# Minibinder variants against a bacterial BrnT family toxin

Target, a BrnT family toxin: MGETVIHGRFEWDKEKEMLNMKKHGISFEEILPMFDDPLFWEREDFIHSSLDEIRYIGTAKVNGFAVIVSSYTERERIRIISARASTKEEERFYEQWCKQFYN

Starting minibinder, 87 residues: QLSPDRLAVRRIRARIKAGESPRSVARDLARRHGFGDFLALIDADAEEDGGDDNSPVAKFRAQVHLSEMLKELHPEAARERAALLRR

Folding the sequences together gives this model.
């Protein structure tokens, strides 16, 4: 079955990472710094959460240029499910959200 | 034995899964808790979106307001969540 990668406080299914790279060109390891960004924007995914496990969506700029949208759950570790580049609309909303922290 | 904040997320999800739009749920939450500022933002979003409550943009905006209102209702849980995300 799928192998779980453990990376500090993070974990993920290796097969899911390979599929994510094929589909989006993004590895889960390369987006981990987003979780330490003071402008990291987390919100609950009210549509995809289960009764037993809340799913979250996180947004931050990675590598100075790309706004990344990640999907993850909380267990003992943060379990990464997917990561992709934002749409232009998502990027615009993220930048508006960030403005509340400039002064 | 769910904490109040996690029970609130579960209830919101159940209503959305049952067919209510996220905007309708957000409006109800704002009214019930007297969040006039959020209600005004939700109504302004609805006007800008031409009353389409089910477009991807409308759902996205409403979910942002829901998340922010839950942080106002459960500030200790919000602080715990932020701390968990840091090292």
């Amino acid at each position: 079955m799928g192998e779980t990668v453990i990376h500090g406080r993070f974990e993920w299914d290796k097969e899911k990472e390979m599929l994510n790279m094929k589909k989006h060109g993004i590895s889960f390891e390369e987006i981990l710094p987003m979780f330490d960004d003071p402008l990291f924007w987390e919100r609950e995914d009210f549509i995809h959460s289960s009764l037993d496990e809340i799913r979250y969506i996180g947004t931050a700029k990675v590598n100075g240029f790309a706004v990344i949208v990640s999907s993850y759950t909380e267990r003992e570790r943060i379990r990464i499910i997917s990561a992709r580049a934002s749409t232009k609309e998502e990027e615009r909303f993220y930048e508006q959200w960030c403005k509340q922290f400039y002064n | 034995q769910l904490s109040p904040d996690r029970l609130a997320v579960r209830r919101i999800r159940a209503r959305i899964k049952a067919g209510e739009s996220p905007r309708s749920v957000a409006r109800d939450l704002a009214r019930r808790h007297g969040f006039g500022d959020f209600l005004a933002l939700i109504d302004a979003d609805a006007e800008e979106d031409g009353g389409d409550d089910n477009s991807p943009v409308a759902k996205f905006r409403a979910q942002v307001h829901l998340s922010e209102m839950l942080k106002e209702l459960h500030p200790e849980a919000a602080r715990e969540r932020a701390a968990l995300l840091r090292r």

The site on the target spanned a loop carrying F46, I47 and L51, strands bearing W41 and the acidic E42, E44 and E74, and a helix presenting E89 and F93. The binder's helix 1 lay against the loop, helix 4 reached across all three regions, and helix 5 met the strands around target E42 and E74.

Every structure and binding effect described here was computed, not measured. Each trial was built on and compared with the baseline, meaning the best design up to that point.

## 1. L66S and R87N

The L66S/R87N variant was predicted to bind the target worse than the starting design. Binder L66, on helix 4, had rested against target F46, while the terminal R87 had sat near the like-charged target R9. The variant could not be placed reliably, so its contacts were unknown. Losing leucine's nonpolar surface may have outweighed any relief of repulsion, but the mutations were not separated. Neither was kept.

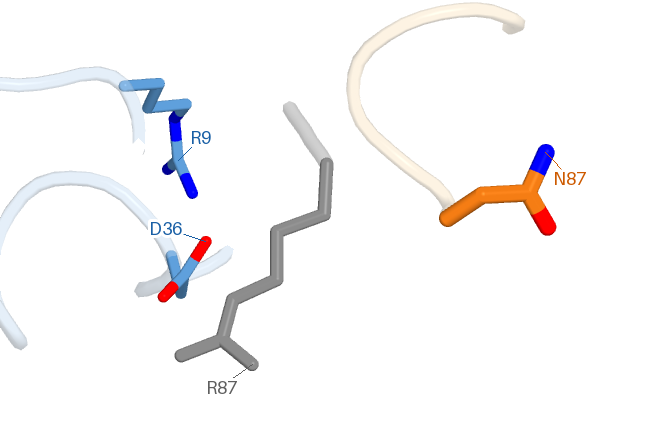
R87N near target R9 and D36, with the variant laid onto the earlier design's pose, the old side chain in gray, the new one in orange and target residues in blue. Dashes in these pictures mark polar contacts in a single prediction; the discussion ignores those that don't recur across predictions.

## 2. R81E and L85K

With R81E and L85K, modelled binding was weaker than in the baseline. On binder helix 5, R81 had formed salt bridges with target E42 and E74 and leaned on Y56, while L85 had nestled among target F35, F40, E42 and I78. No dependable pose emerged. An acid facing acids and a charge entering a largely nonpolar patch were both plausible causes, and the pair was dropped.

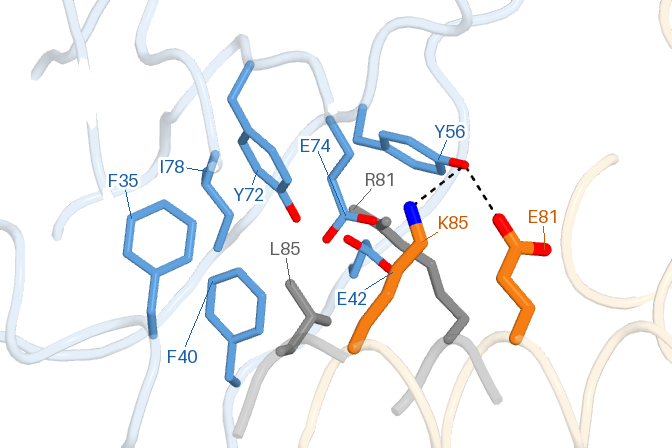
R81E and L85K with target F35, F40, E42, Y56, Y72, E74 and I78.

## 3. F60L

For F60L, the prediction was improved binding relative to the baseline. The phenylalanine on binder helix 4 had touched target W41 and F93. Leucine kept F93, gave up W41 and met E89 and E90, suggesting that a smaller, branched side chain fitted better against the target helix. F60L was carried forward.

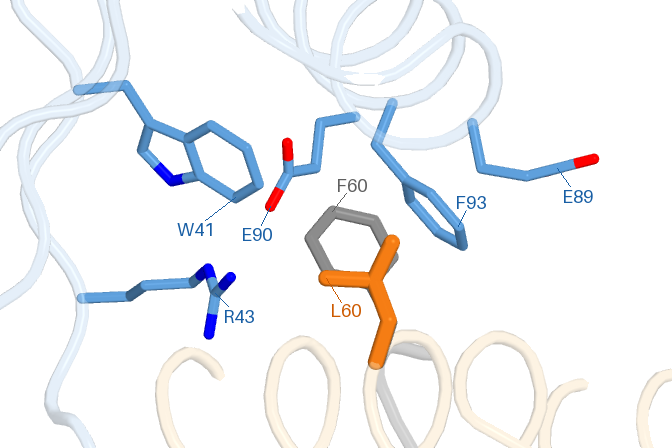
F60L with target W41, R43, E89, E90 and F93.

## 4. D5Y

The D5Y variant was predicted to bind better than the baseline. D5, on binder helix 1, had made no lasting contact. Tyrosine hydrogen-bonded to target E44 and Y56 and laid its ring against E44 and I54. It probably helped by replacing a negative charge near an acidic surface with a longer hydrogen-bond donor.

Elsewhere, binder R13, I16 and L60 gained contacts with target F46, I47 and R43, respectively, while binder Q63 lost target I47. D5Y joined F60L in the baseline.

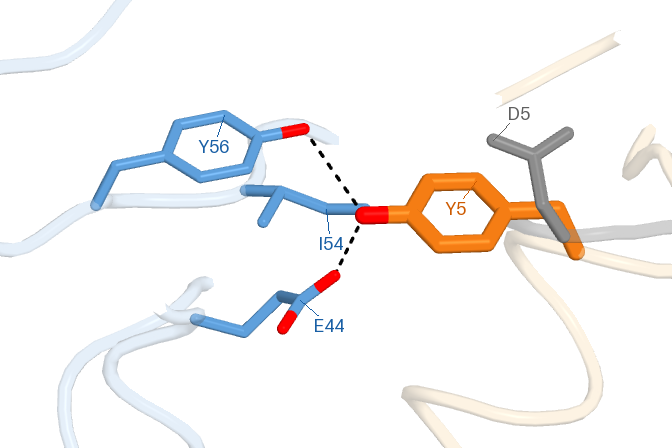
D5Y with target E44, I54 and Y56.

## 5. V64E and L66V

With V64E and L66V, computed binding was weaker than in the baseline. Binder V64, on helix 4, had sat against target W41, F93 and W97, and glutamate retained only the tryptophans. Binder V66 still reached target F46, but binder L60 lost target R43. A carboxylate among aromatic rings was a likely cost, though the shorter side chain at 66 could have contributed. Both were discarded.

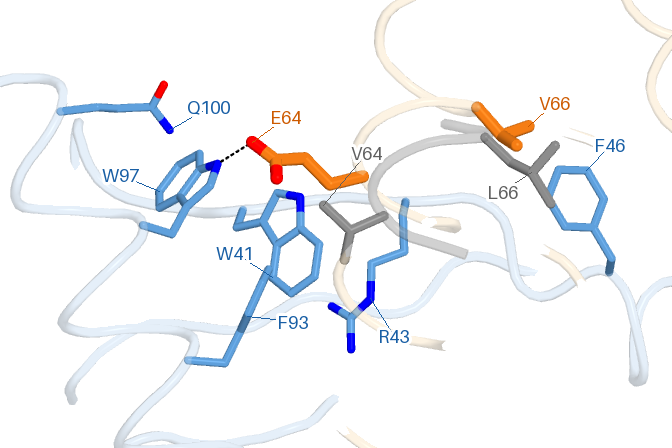
V64E and L66V with target W41, R43, F46, F93 and W97.

## 6. R10W and L85E

For R10W with L85E, the prediction was greatly weakened binding. On binder helix 1, W10 kept arginine's contact with target L51 and added S50. Binder E85 lost leucine's packing against target F35, F40 and E42 and brought a negative charge close to E42. The backbone hydrogen bonds from binder positions 85 and 87 to target R9 also disappeared. The contacts pointed to L85E without isolating it, and the baseline stood.

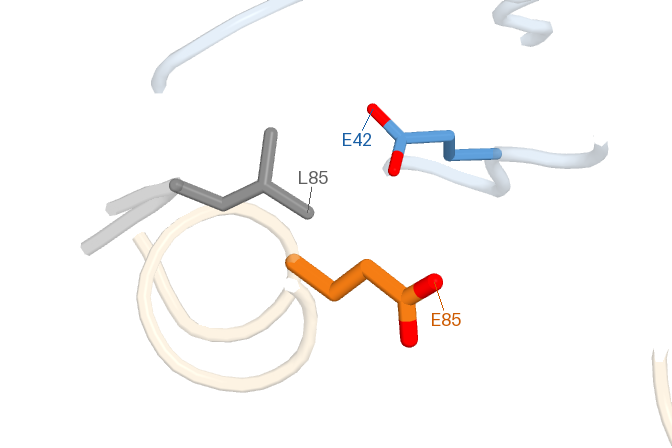
L85E near target E42, with the old binder laid onto the new pose.

## 7. R6W and R87W

The R6W/R87W variant was expected to bind worse than the baseline. On binder helix 1, W6 extended arginine's contact with target I54 to D52 and E53, and binder R10 gained a hydrogen bond to the target L51 backbone. However, binder W87 only grazed target R9, losing the backbone hydrogen bond, and binder I16 and L60 parted from target I47 and R43. The added aromatic surface apparently did not repay these losses. Neither mutation was retained.

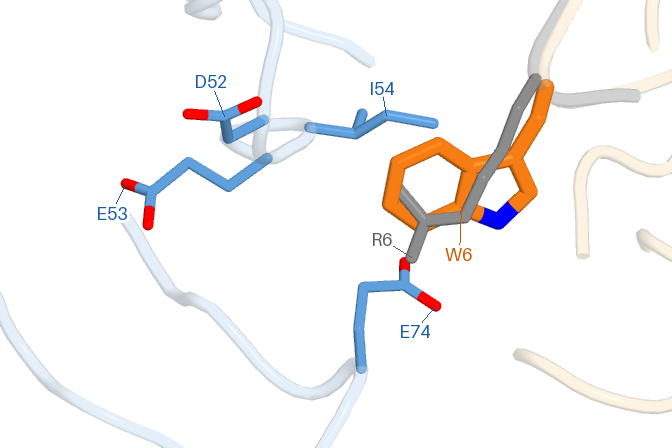
R6W with target D52, E53, I54 and E74.

## 8. S67Q

With S67Q, modelled binding was far weaker than in the baseline. The serine on binder helix 4 had hydrogen-bonded to target E44. Glutamine stayed against target R43 but bonded to the E42 backbone instead. Binder I16 also lost target I47, and binder R87 lost its bond to target R9. The longer side chain probably overfilled a close approach between the chains, and serine stayed.

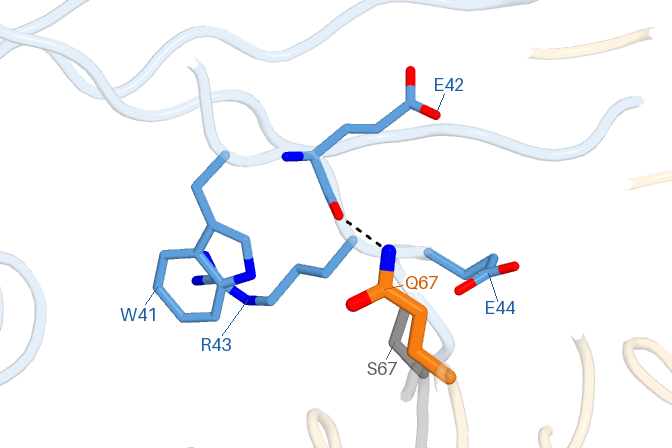
S67Q with target W41, E42, R43 and E44.

## 9. K71Q

For K71Q, the prediction was weakened binding relative to the baseline. K71, on binder helix 4, had only brushed target E42. Glutamine made no persistent contact, and binder R61 lost target F93. Lysine may have supplied attraction to the acidic strand, which would not require tight packing. The mutation was dropped.

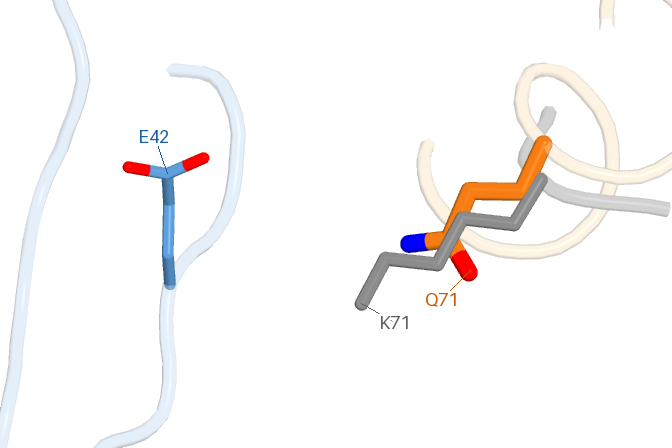
K71Q with target E42.

## 10. R81N and L85K

The R81N/L85K variant was predicted to bind far worse than the baseline. Binder N81 lost the salt bridges to target E42 and E74 and scarcely reached E42 and Y56. Of leucine's partners, binder K85 kept only target F40. Binder I16 and L60 also lost target I47 and R43. Helix 5 seemed to have given up both charge pairing and nonpolar fit, so either mutation could have been responsible. Neither was kept.

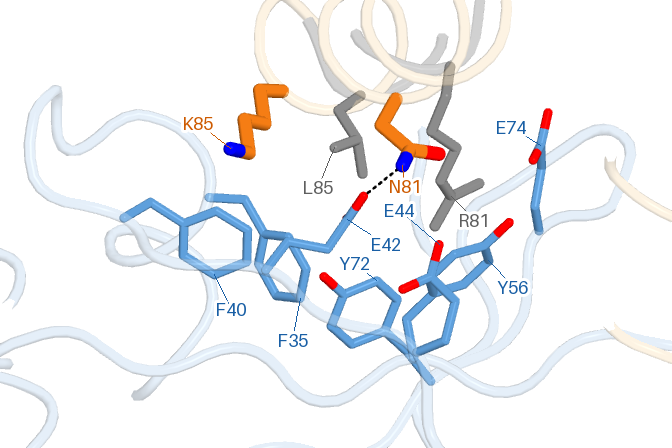
R81N and L85K with target F35, F40, E42, Y56 and E74.

## 11. L2T and R81Y

With L2T and R81Y, computed binding was much weaker than in the baseline. L2, in the binder's opening loop, had made a glancing contact with target L51 that threonine lacked. Binder Y81 still lay against target Y56 but formed no salt bridges, and binder I16 and L60 again lost target I47 and R43. The missing charge at 81 was the likelier cause. The baseline was unchanged.

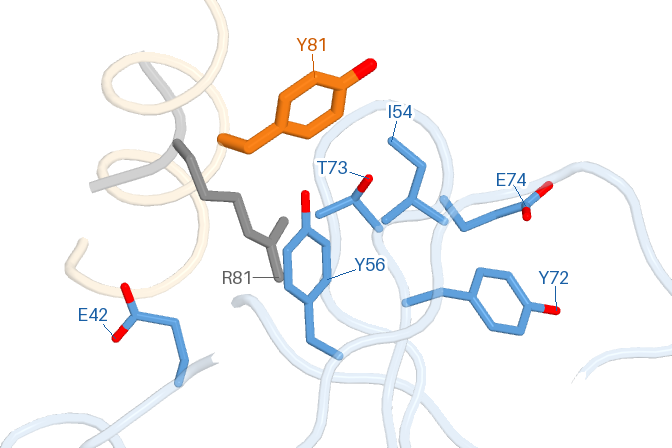
R81Y with target E42, I54, Y56, Y72 and E74.

## 12. R81V

For R81V, the prediction was greatly weakened binding. The variant had no trustworthy pose, but a short, uncharged valine could not reproduce arginine's salt bridges to target E42 and E74. This trial isolated binder position 81 and, in line with the glutamate, asparagine and tyrosine variants, suggested a need for a long, positive side chain. Arginine stayed.

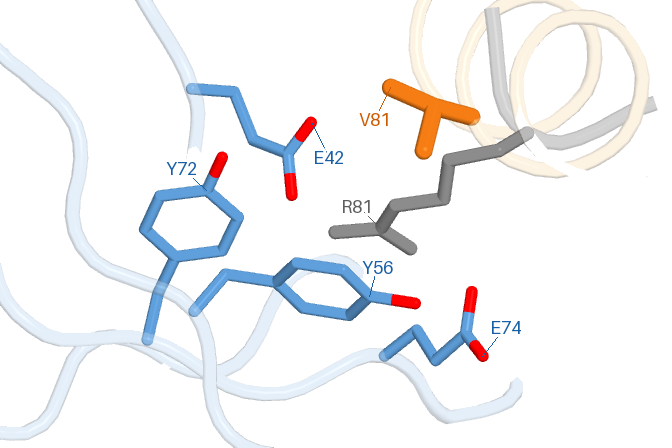
R81V with target E42, Y56, Y72 and E74.

## 13. R13I and D45E

The R13I/D45E variant was predicted to bind far better than the baseline. On binder helix 1, R13 had touched target F46 and hydrogen-bonded to the S49 backbone. Isoleucine traded that bond for packing across target F46, S49, S50 and L51. On binder helix 3, D45 had lacked a stable contact, and E45 just reached target F93.

Binder R10 and K17 gained hydrogen bonds to the backbone of target L51 and S49, respectively, and binder P22 replaced I16 against target I47. Binder Y5 and L60 lost target I54 and R43. A closer fit of the target loop around binder I13 was a plausible explanation, although neither mutation was tested alone. Both entered the baseline.

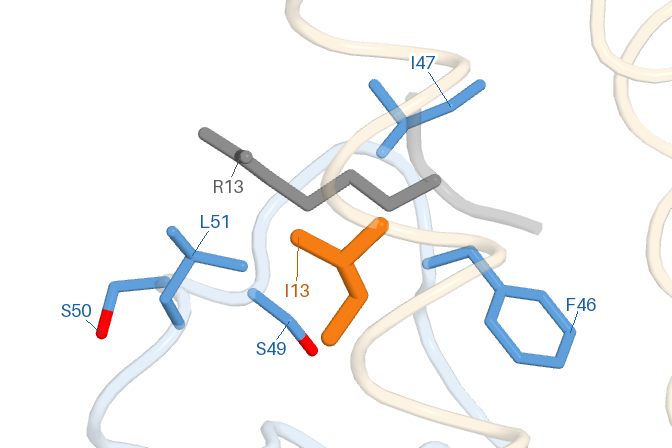
R13I with target F46, I47, S49, S50 and L51.

## 14. I12L and I16Y

With I12L and I16Y, modelled binding was weaker than in the baseline. On binder helix 1, L12 preserved the contact with target F46, while Y16 pressed against target F46 and I47, which isoleucine had only skimmed. Binder L70 gained target E44, but binder P22 lost target I47. Tyrosine may have crowded the loop, though the contacts did not clearly explain the result. The pair was dropped.

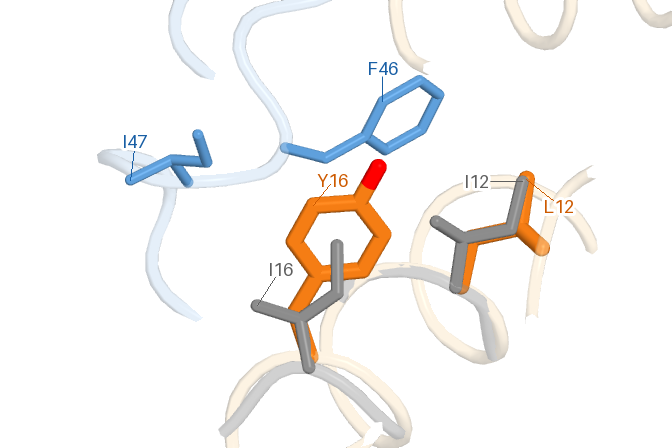
I12L and I16Y with target F46 and I47.

## 15. R10E

For R10E, predicted binding was essentially unchanged. Glutamate on binder helix 1 still rested on target L51 but lost arginine's hydrogen bond to its backbone. Binder R6 gained target I54, while binder Y5 lost its bond to target Y56. Tolerance of a charge reversal suggested that charge mattered little here. The baseline kept R10.

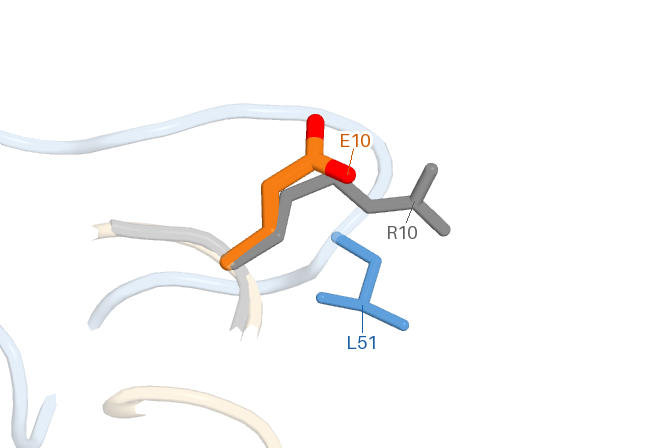
R10E with target L51.

## 16. R61H

The R61H variant was expected to bind about as well as the baseline. On binder helix 4, histidine replaced the salt bridge to target E89 with a hydrogen bond and remained against target F93. Keeping both partners apparently sufficed, but the mutation was not adopted.

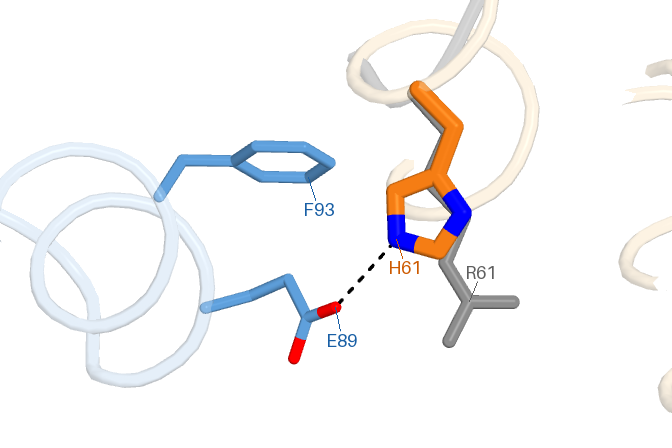
R61H with target E89 and F93.

## 17. K59G

With K59G, computed binding was about as strong as in the baseline. The lysine on binder helix 4 had lain against target I47, and glycine made no consistent contact. That packing therefore seemed dispensable. The baseline kept K59.

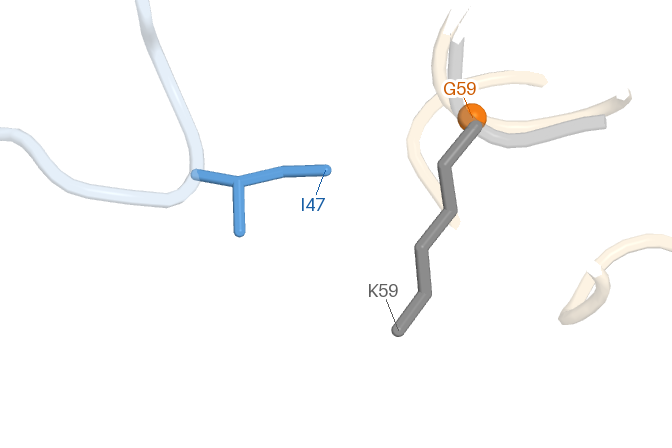
K59G with target I47.

## The best design

The best design carried D5Y, R13I, D45E and F60L. It was predicted to bind far better than the starting design, and its interface was modelled with confidence.

Final sequence: QLSPYRLAVRRIIARIKAGESPRSVARDLARRHGFGDFLALIDAEAEEDGGDDNSPVAKLRAQVHLSEMLKELHPEAARERAALLRR

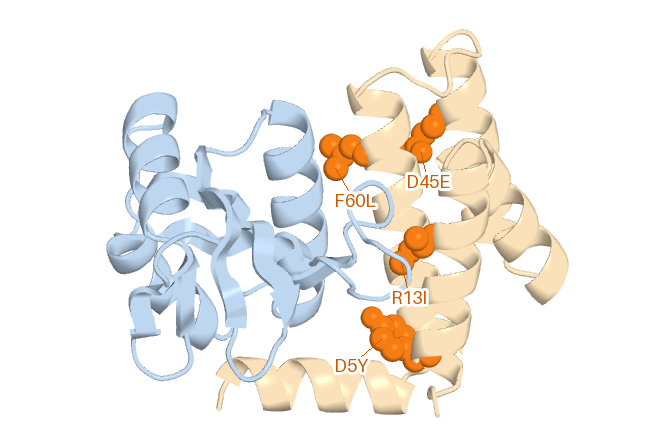
The whole final complex, with the target in pale blue, the binder in pale orange and side chains that differ from the start as orange spheres.

## What this target wants from a binder

Along the target's acidic strands, the predictions favored a binder with arginine at 81 to pair with E42 and E74, a small serine at 67 and a tyrosine at 5 to bond with E44, and lysine at 71 near E42. Replacing binder R81 or S67 alone caused large predicted losses.

Elsewhere they favored aliphatic side chains: binder L60 and V64 near target F93, binder L85 against target F40, and binder I13 and L66 around target F46. Of these, only position 60 was tested alone. Binder positions 10, 59 and 61 tolerated the substitutions tried.

The predictions argued against removing the charge at binder 71 or 81 and lengthening 67. Less directly, they disfavored charges at 64 or 85 and bulky aromatics at 6 or 16, where variants with broader contact still had weaker predicted binding.